Designing a nanobody against a DUF951 domain-containing protein

The site on this DUF951 domain-containing protein from Bacillota poses a mixed chemical problem. Loops containing cysteine, histidine, proline and glycine offer rings and exposed backbone, while the neighboring strands carry hydrophobic side chains with lysines close by. A binder has to accommodate polar, greasy and charged groups within a small area.

Target sequence: MLLKRKKNKSGGENSMADFIRYHTGDTVQLKKAHPCGSDEWEVMRTGVDFIIICKGCGHRVMVPRPKFEKSVKKILQRAEKES

Starting nanobody: QVQLQESGGGLVQAGGSLRLSCAASGITFSGNLLAWYRQTPGKQRERIAIISDTGNTKYVDSVKGRFTISRDDAKNTMYLQMNSLIPEDTAVYYCNLAVGSGLDYEDFWGRGTQVTVSS

In silico complex, binder last:
């Protein structure tokens, strides 16, 4: 599910209105390729720190959320909702 | 200080084999991506094989099936087995270590070893 909530309510500000929501299992393309040549990563954990795995070679990194979010070029595939 | 040292290069007849090694000091291979590059005069240095920290390998088409990259992290050493060599494989071969800090990477290079394949 792609979450693009632009406006929520005013008040608190900013963070509620404009963030992109990422979920475990999402595949993202990063702006810079991993040295293995792949730029596609799977999200393994969300939160204040993200854990992501390079789909080209399986390399795992932990990266702070702000840095992760700045590094994403686009979401390629959302995790399937379990039904 | 980080040092990478290649060995195993030399002169070999076409159809022959060589095994290159790269040993590191001052830094560990474990957890990092390793690669072999080669360069011929007048051309850009080309990455020919990579091996990830998880053991996944990739090769350029020109060496696929003939070259095998491997790593022994306990010995802090990487290898390139080169079989069925042809004169076009003549080049200086370089060991490469890519060390990650989050999503940023730093490359370390060896000095290179000459491989010459005579016809």
């Amino acid at each position: 599910m792609l979450l693009k909530r632009k406006k929520n309510k005013s008040g608190g500000e900013n963070s509620m209105a404009d963030f992109i929501r990422y979920h475990t299992g999402d595949t993202v393309q990063l702006k810079k390729a991993h040295p293995c040549g792949s730029d596609e990563w799977e999200v393994m954990r969300t939160g204040v720190d993200f854990i992501i795995i390079c789909k080209g070679c399986g390399h795992r990194v932990m990266v702070p959320r702000p840095k992760f979010e700045k590094s994403v070029k686009k979401i390629l595939q959302r995790a399937e909702k379990e039904s | 200080q980080v040092q990478l040292q290649e060995s195993g290069g030399g002169l070999v007849q076409a159809g022959g084999s060589l095994r290159l090694s790269c040993a590191a000091s001052g830094i560990t291979f474990s957890g990092n991506l390793l690669a072999w590059y080669r360069q011929t005069p007048g051309k850009q240095r080309e990455r020919i094989a990579i091996i990830s920290d998880t053991g996944n390998t990739k090769y350029v088409d020109s060496v696929k099936g003939r070259f095998t990259i491997s790593r022994d992290d306990a010995k802090n050493t990487m290898y390139l087995q080169m079989n069925s060599l042809i004169p076009e494989d003549t080049a200086v071969y370089y060991c490469n270590l890519a060390v990650g800090s989050g999503l940023d990477y730093e490359d370390f290079w060896g000095r290179g070893t000459q491989v010459t394949v005579s016809s």

All structures here are computed, and the effect of each substitution is inferred from the predicted interface, with nothing measured. Residues are numbered sequentially along each chain, without an antibody numbering scheme. Each mutant is made from the best design so far, the incumbent.

In the starting model, the binder's Leu33, Arg47, Ile50, Ala98 and Tyr105 surround the target's His34 to Cys36 loop, and CDR2 meets target Cys57 and His59. From CDR3, Leu103 rests against target Leu30, Trp41 and Val63, while Asp104 pairs with target Lys32 and Lys67.

The first mutant changes threonine 54 to glutamate, alanine 98 to histidine, valine 99 to aspartate and glycine 100 to phenylalanine. Predicted binding deteriorates sharply versus the incumbent. Before the change, Thr54 hydrogen bonds to the backbone of target Cys57 and Ala98 touches target Pro35, while Val99 and Gly100 make no consistent contact. The mutant cannot be placed reliably, so its contacts are unknown. The new carboxylates may be costly to desolvate, but no single substitution can be blamed.

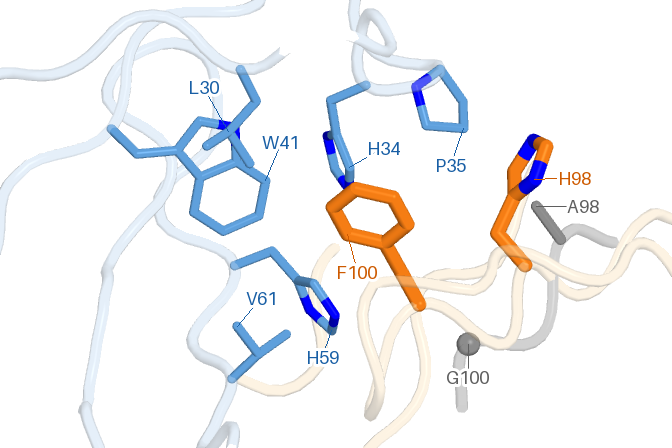
Glycine 100 to phenylalanine and alanine 98 to histidine near target His34, Pro35 and His59, with old side chains gray, new ones orange and target residues blue. Dashes in these pictures mark polar contacts in a single prediction; the text follows the consensus of the predictions, so the two can differ.

The next mutant combines glycine 31 to tyrosine, leucine 33 to isoleucine, isoleucine 50 to valine and aspartate 53 to serine. Its binding probably deteriorates, according to the prediction. In the incumbent, Leu33 of CDR1 covers target Pro35 and Cys36, Ile50 also touches that cysteine, and Asp53 hydrogen bonds to target His59. No dependable pose emerges afterward. Moving a branch point and shortening side chains could together loosen the fit around the loops.

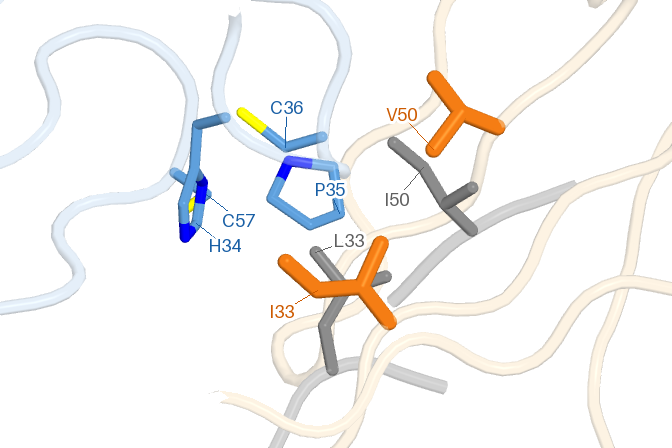
Leucine 33 to isoleucine and isoleucine 50 to valine beside target Pro35 and Cys36.

With alanine 98 to glycine and aspartate 104 to asparagine, the binder shows a large loss of predicted affinity compared with the incumbent. Glycine lacks the methyl group that touches target Pro35, and asparagine lacks the charge that pairs with target Lys32 and Lys67. Either loss could matter, and the modelled complex is too uncertain to separate them.

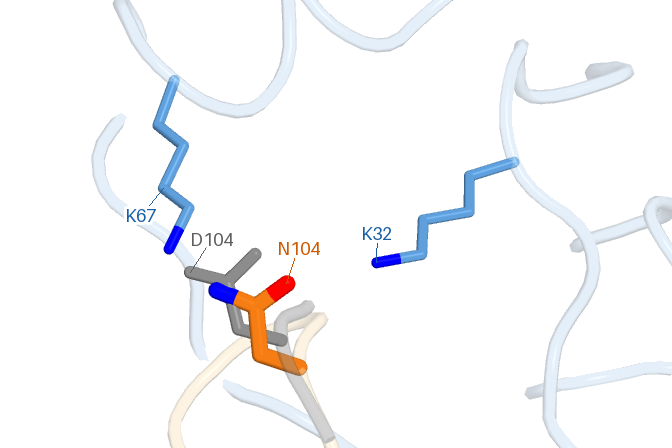
Aspartate 104 to asparagine beside target Lys32 and Lys67.

Now take aspartate 53 to histidine, threonine 54 to glycine, asparagine 56 to aspartate and aspartate 104 to glycine. Under these substitutions, computed binding is far worse. They alter the CDR2 residues that hydrogen bond to target His59 and the Cys57 backbone, and remove the CDR3 salt bridges too. Aspartate cannot donate a side-chain hydrogen bond as asparagine does, which may contribute, although there is no trustworthy structure to check.

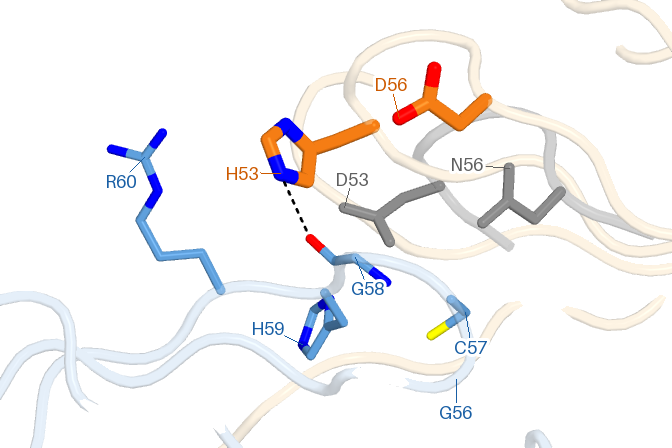
Aspartate 53 to histidine and asparagine 56 to aspartate along target Gly56 to Arg60.

If aspartate 53 goes to phenylalanine and alanine 98 to leucine, affinity is expected to decrease. The first substitution removes a hydrogen-bonding partner for target His59, and the second enlarges the residue against target Pro35. Where the new side chains settle is unresolved, but the extra hydrophobic surface apparently does not repay what is given up.

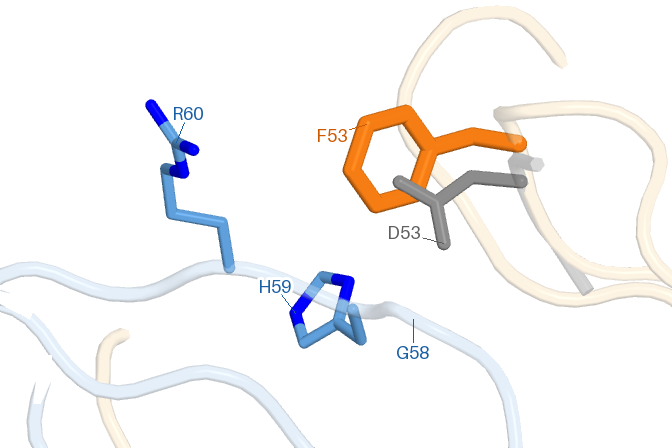
Aspartate 53 to phenylalanine near target Gly58, His59 and Arg60.

Given alanine 98 to lysine, valine 99 to phenylalanine, glycine 100 to phenylalanine and glutamate 106 to arginine, the model expects improved binding. This mutant becomes the incumbent, and all four substitutions carry forward. Lys98 keeps the contact with target Pro35, and Phe100 now lies against target His34, Pro35 and His59. Positions 99 and 106 have no lasting contact before or after. Nearby, binder Leu33 trades target Cys36 for His34 and His59, binder Ile50 gains target Pro35, and binder Tyr105 loses target His34.

An aromatic ring suits the flat faces of histidine and proline, so Phe100 is a tempting explanation. However, it also appears in the first mutant, which fares badly, so any benefit seems to depend on its company. The more positive CDR3 could contribute as well.

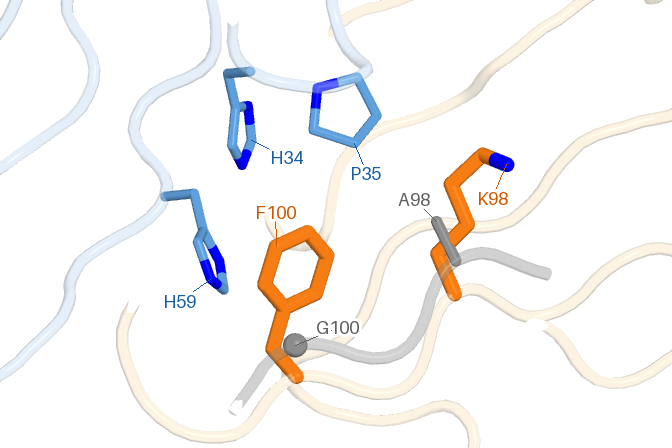
Glycine 100 to phenylalanine and alanine 98 to lysine beside target His34, Pro35 and His59.

Next come serine 52 to methionine and lysine 98 to tyrosine. Modelled binding deteriorates greatly versus the incumbent. Met52 touches target Cys36 and Cys57 but loses serine's hydrogen bond to the Cys57 backbone, while Tyr98 still meets target Pro35. Binder Leu33 also lets go of target His59, and binder Asn56 of target Cys57. This suggests that added bulk disturbs a close fit, and that extra packing may not replace a backbone hydrogen bond.

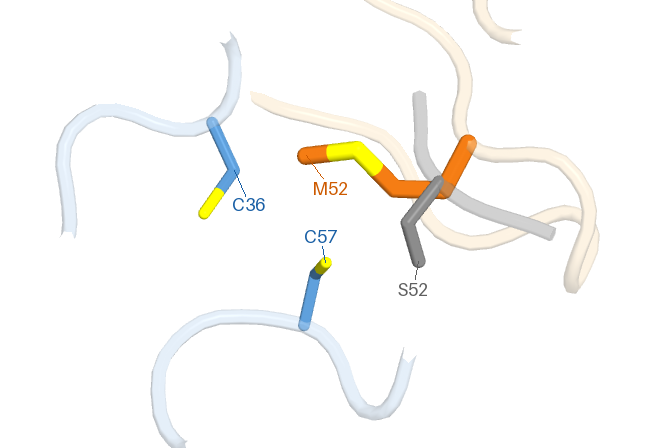
Serine 52 to methionine beside target Cys36 and Cys57.

For the mutant with isoleucine 50 to valine and threonine 54 to asparagine, binding is predicted to weaken. The shorter Val50 no longer reaches target Pro35, and Asn54 hydrogen bonds to the backbone of target Gly58 instead of Cys57. Binder Leu33 loses target His34 and His59, and binder Leu103 loses a contact it has with target Val61 in the incumbent. Small CDR2 changes thus seem to spread across the interface.

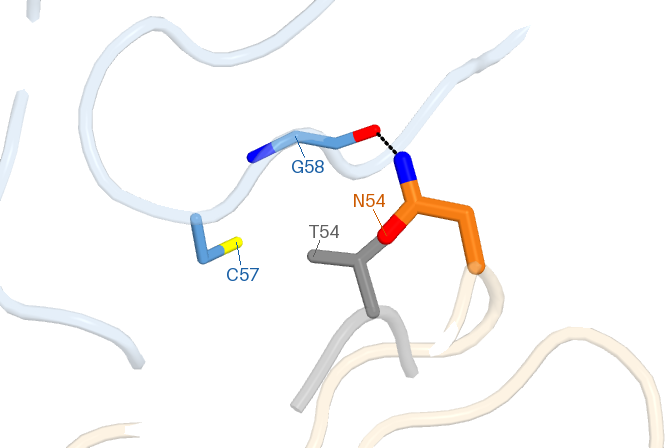
Threonine 54 to asparagine beside target Cys57 and Gly58.

Compared with the incumbent, the binder carrying lysine 58 to tyrosine and leucine 103 to isoleucine shows a steep loss of predicted affinity. Binder Lys58 normally hydrogen bonds to the backbone of target Cys36, and Leu103 nestles among target Leu30, Trp41, Val61 and Val63. The mutant has no convincing placement. Isoleucine is just as greasy but branches nearer the backbone, so shape may matter, though losing the lysine could equally explain the result.

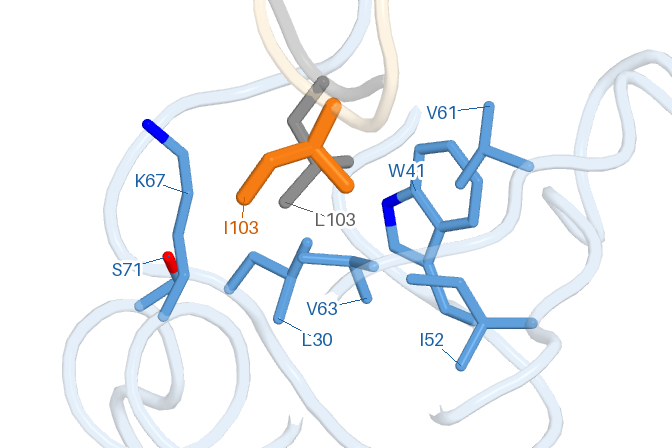
Leucine 103 to isoleucine among target Leu30, Trp41, Val61 and Val63.

Under aspartate 53 to tyrosine and aspartate 104 to asparagine, computed binding is much worse. In the incumbent these carboxylates hydrogen bond to target His59 and form a salt bridge with target Lys67, respectively. The replacements' contacts cannot be read with confidence. Every mutant so far that removes Asp104 does very poorly, which hints that its charge is useful, although it never changes alone.

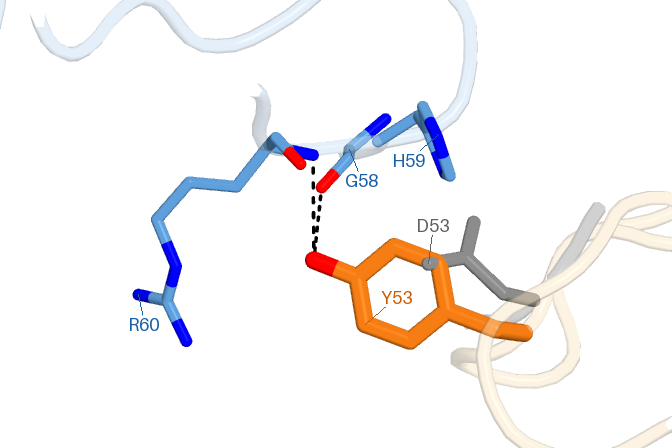
Aspartate 53 to tyrosine near target Gly58, His59 and Arg60.

With leucine 33 to arginine and glycine 102 to serine, predicted affinity falls a long way. Leu33 sits against target His34, Pro35 and His59, whereas Gly102 only grazes target Val61 and Met62. The model finds no settled arrangement for the mutant. Burying a charge against those rings is plausibly expensive, and serine could also restrict the CDR3 backbone.

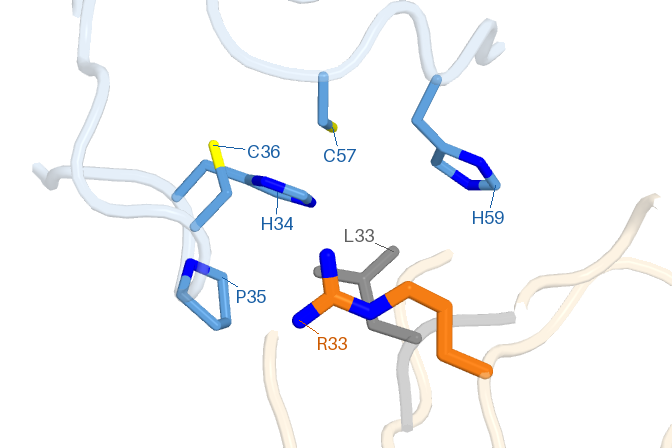
Leucine 33 to arginine near target His34, Pro35 and His59.

Given leucine 33 to lysine and leucine 103 to phenylalanine, the model expects greatly diminished binding. A charge again replaces the leucine on the target's histidines and proline, and a rigid ring replaces the leucine on the hydrophobic patch around target Leu30 and Val63. Desolvation and crowding are reasonable suspects, but without a reliable complex both remain guesses.

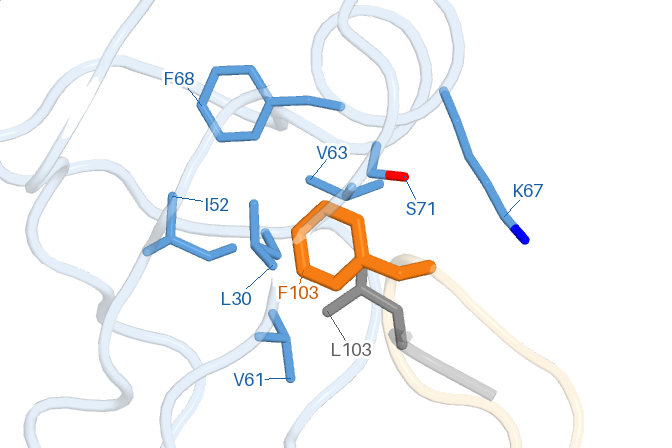
Leucine 103 to phenylalanine near target Leu30, Val61, Val63 and Phe68.

Another mutant changes asparagine 56 to threonine and tyrosine 105 to phenylalanine. Predicted binding improves over the incumbent, and both substitutions are carried forward. Thr56 touches target Cys57 and Phe105 touches target Pro35, just as their predecessors do. Binder Leu33 and Ile50 both gain target Cys36, the leucine giving up target His34 and His59 and the isoleucine target Pro35. The tyrosine hydroxyl looks dispensable, but these contacts do not clearly explain the gain.

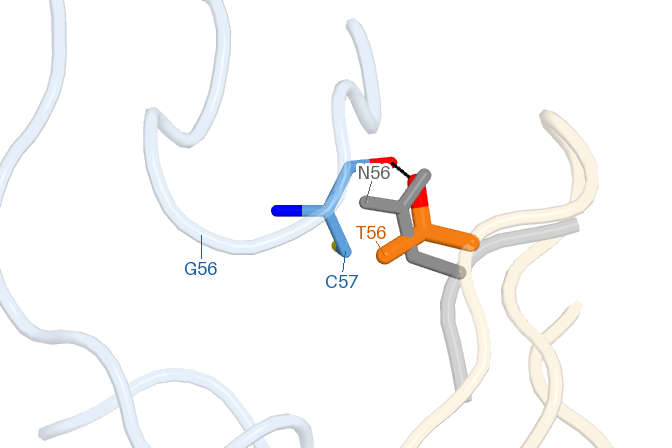
Asparagine 56 to threonine beside target Gly56 and Cys57.

For the mutant with threonine 54 to valine and threonine 56 to asparagine, binding is predicted to improve, making it the incumbent. Val54 keeps threonine's contact with target Gly58 but cannot make its hydrogen bond to the Cys57 backbone. The restored Asn56 now bonds to that backbone while still resting on the cysteine. Binder Leu33 returns to target His34 and His59, and both it and Ile50 leave target Cys36. Positions 54 and 56 may work as a pair, one supplying shape and the other the hydrogen bond.

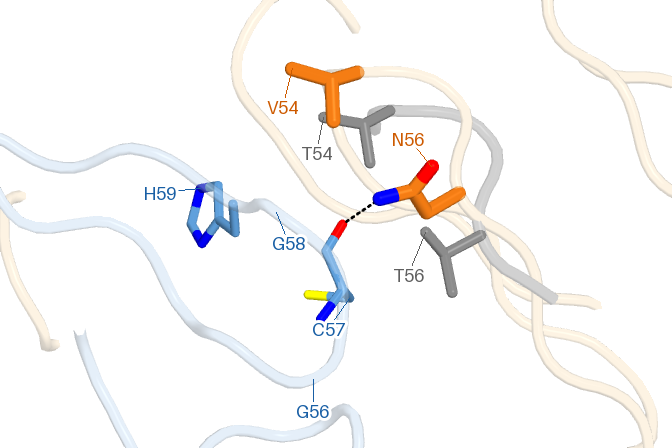
Threonine 54 to valine and threonine 56 to asparagine along target Gly56 to His59.

The binder carrying lysine 98 to arginine and leucine 103 to histidine shows a large loss of computed affinity relative to the incumbent. There, Lys98 lies on target Pro35, and Leu103 on target Leu30, Trp41 and Val63. The mutant's own pose is uncertain. A polar imidazole seems a poor match for that hydrophobic patch, though the arginine may share responsibility.

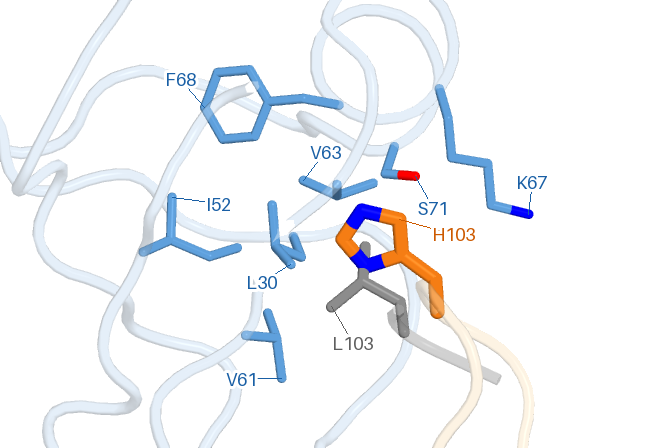
Leucine 103 to histidine, laid onto the incumbent's pose, near target Leu30, Val61 and Val63.

Now consider glycine 31 to asparagine, leucine 33 to glutamine, glycine 102 to phenylalanine and leucine 103 to proline. Under these substitutions, predicted binding is far worse. In the incumbent, the Gly31 backbone hydrogen bonds to target His59, Gly102 brushes target Val61 and Met62, and the leucines cover the loop rings and the hydrophobic patch. No credible placement results for the mutant. Replacing glycines and adding proline may reshape CDR1 and CDR3, on top of the loss of both leucines.

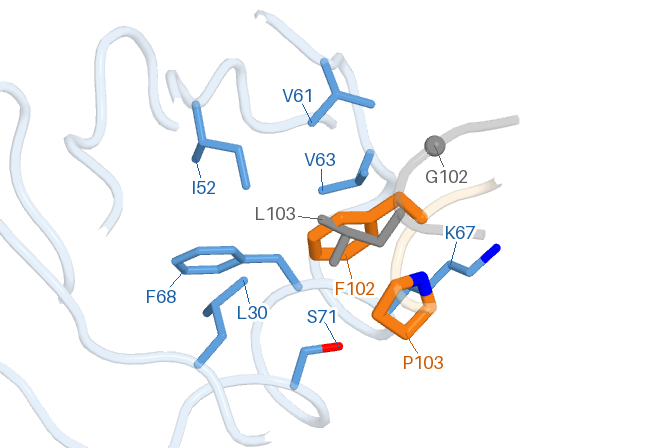
Glycine 102 to phenylalanine and leucine 103 to proline near target Leu30, Val61 and Val63.

The best design overall carries Val54, Lys98, Phe99, Phe100, Phe105 and Arg106, with position 56 back at its original asparagine. It is predicted to bind far better than the starting nanobody, and its interface is modelled with confidence.

Final nanobody: QVQLQESGGGLVQAGGSLRLSCAASGITFSGNLLAWYRQTPGKQRERIAIISDVGNTKYVDSVKGRFTISRDDAKNTMYLQMNSLIPEDTAVYYCNLKFFSGLDFRDFWGRGTQVTVSS

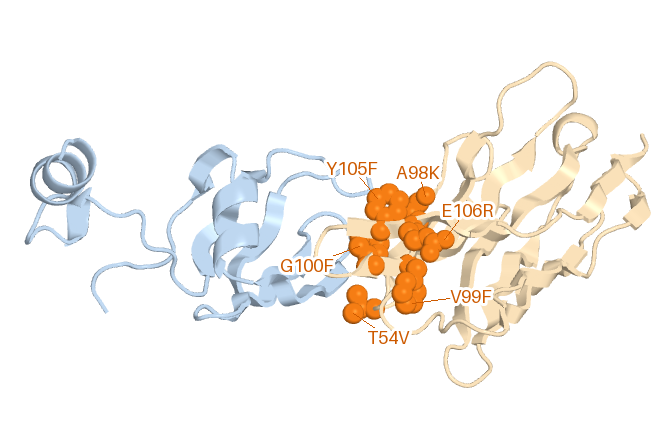
The whole final complex, with the target pale blue, the binder pale orange and the side chains that differ from the start as orange spheres.

Because every mutant changes several residues, the preferences at single positions are inferences. The predictions favor a nonpolar surround for target Pro35 and the nearby histidines: aliphatic Leu33 and Ile50, aromatic Phe100 and Phe105, and the long chain of Lys98. They also favor leucine at 103 against target Leu30, Trp41 and Val63, next to an acidic Asp104 for target Lys67.

On the polar side, the favored binder hydrogen bonds to the target's loop backbone, with Arg47 reaching target Pro35, Lys58 reaching target Cys36, and Ser52 and Asn56 reaching target Cys57. Gly31 and Asp53 stay beside target His59, and a compact valine suits position 54 alongside Asn56. The predictions disfavor combinations that put charged or polar residues at 33, add bulk at 52, place aromatic rings at 53, neutralize 104, or replace Leu103, even with something as similar as isoleucine.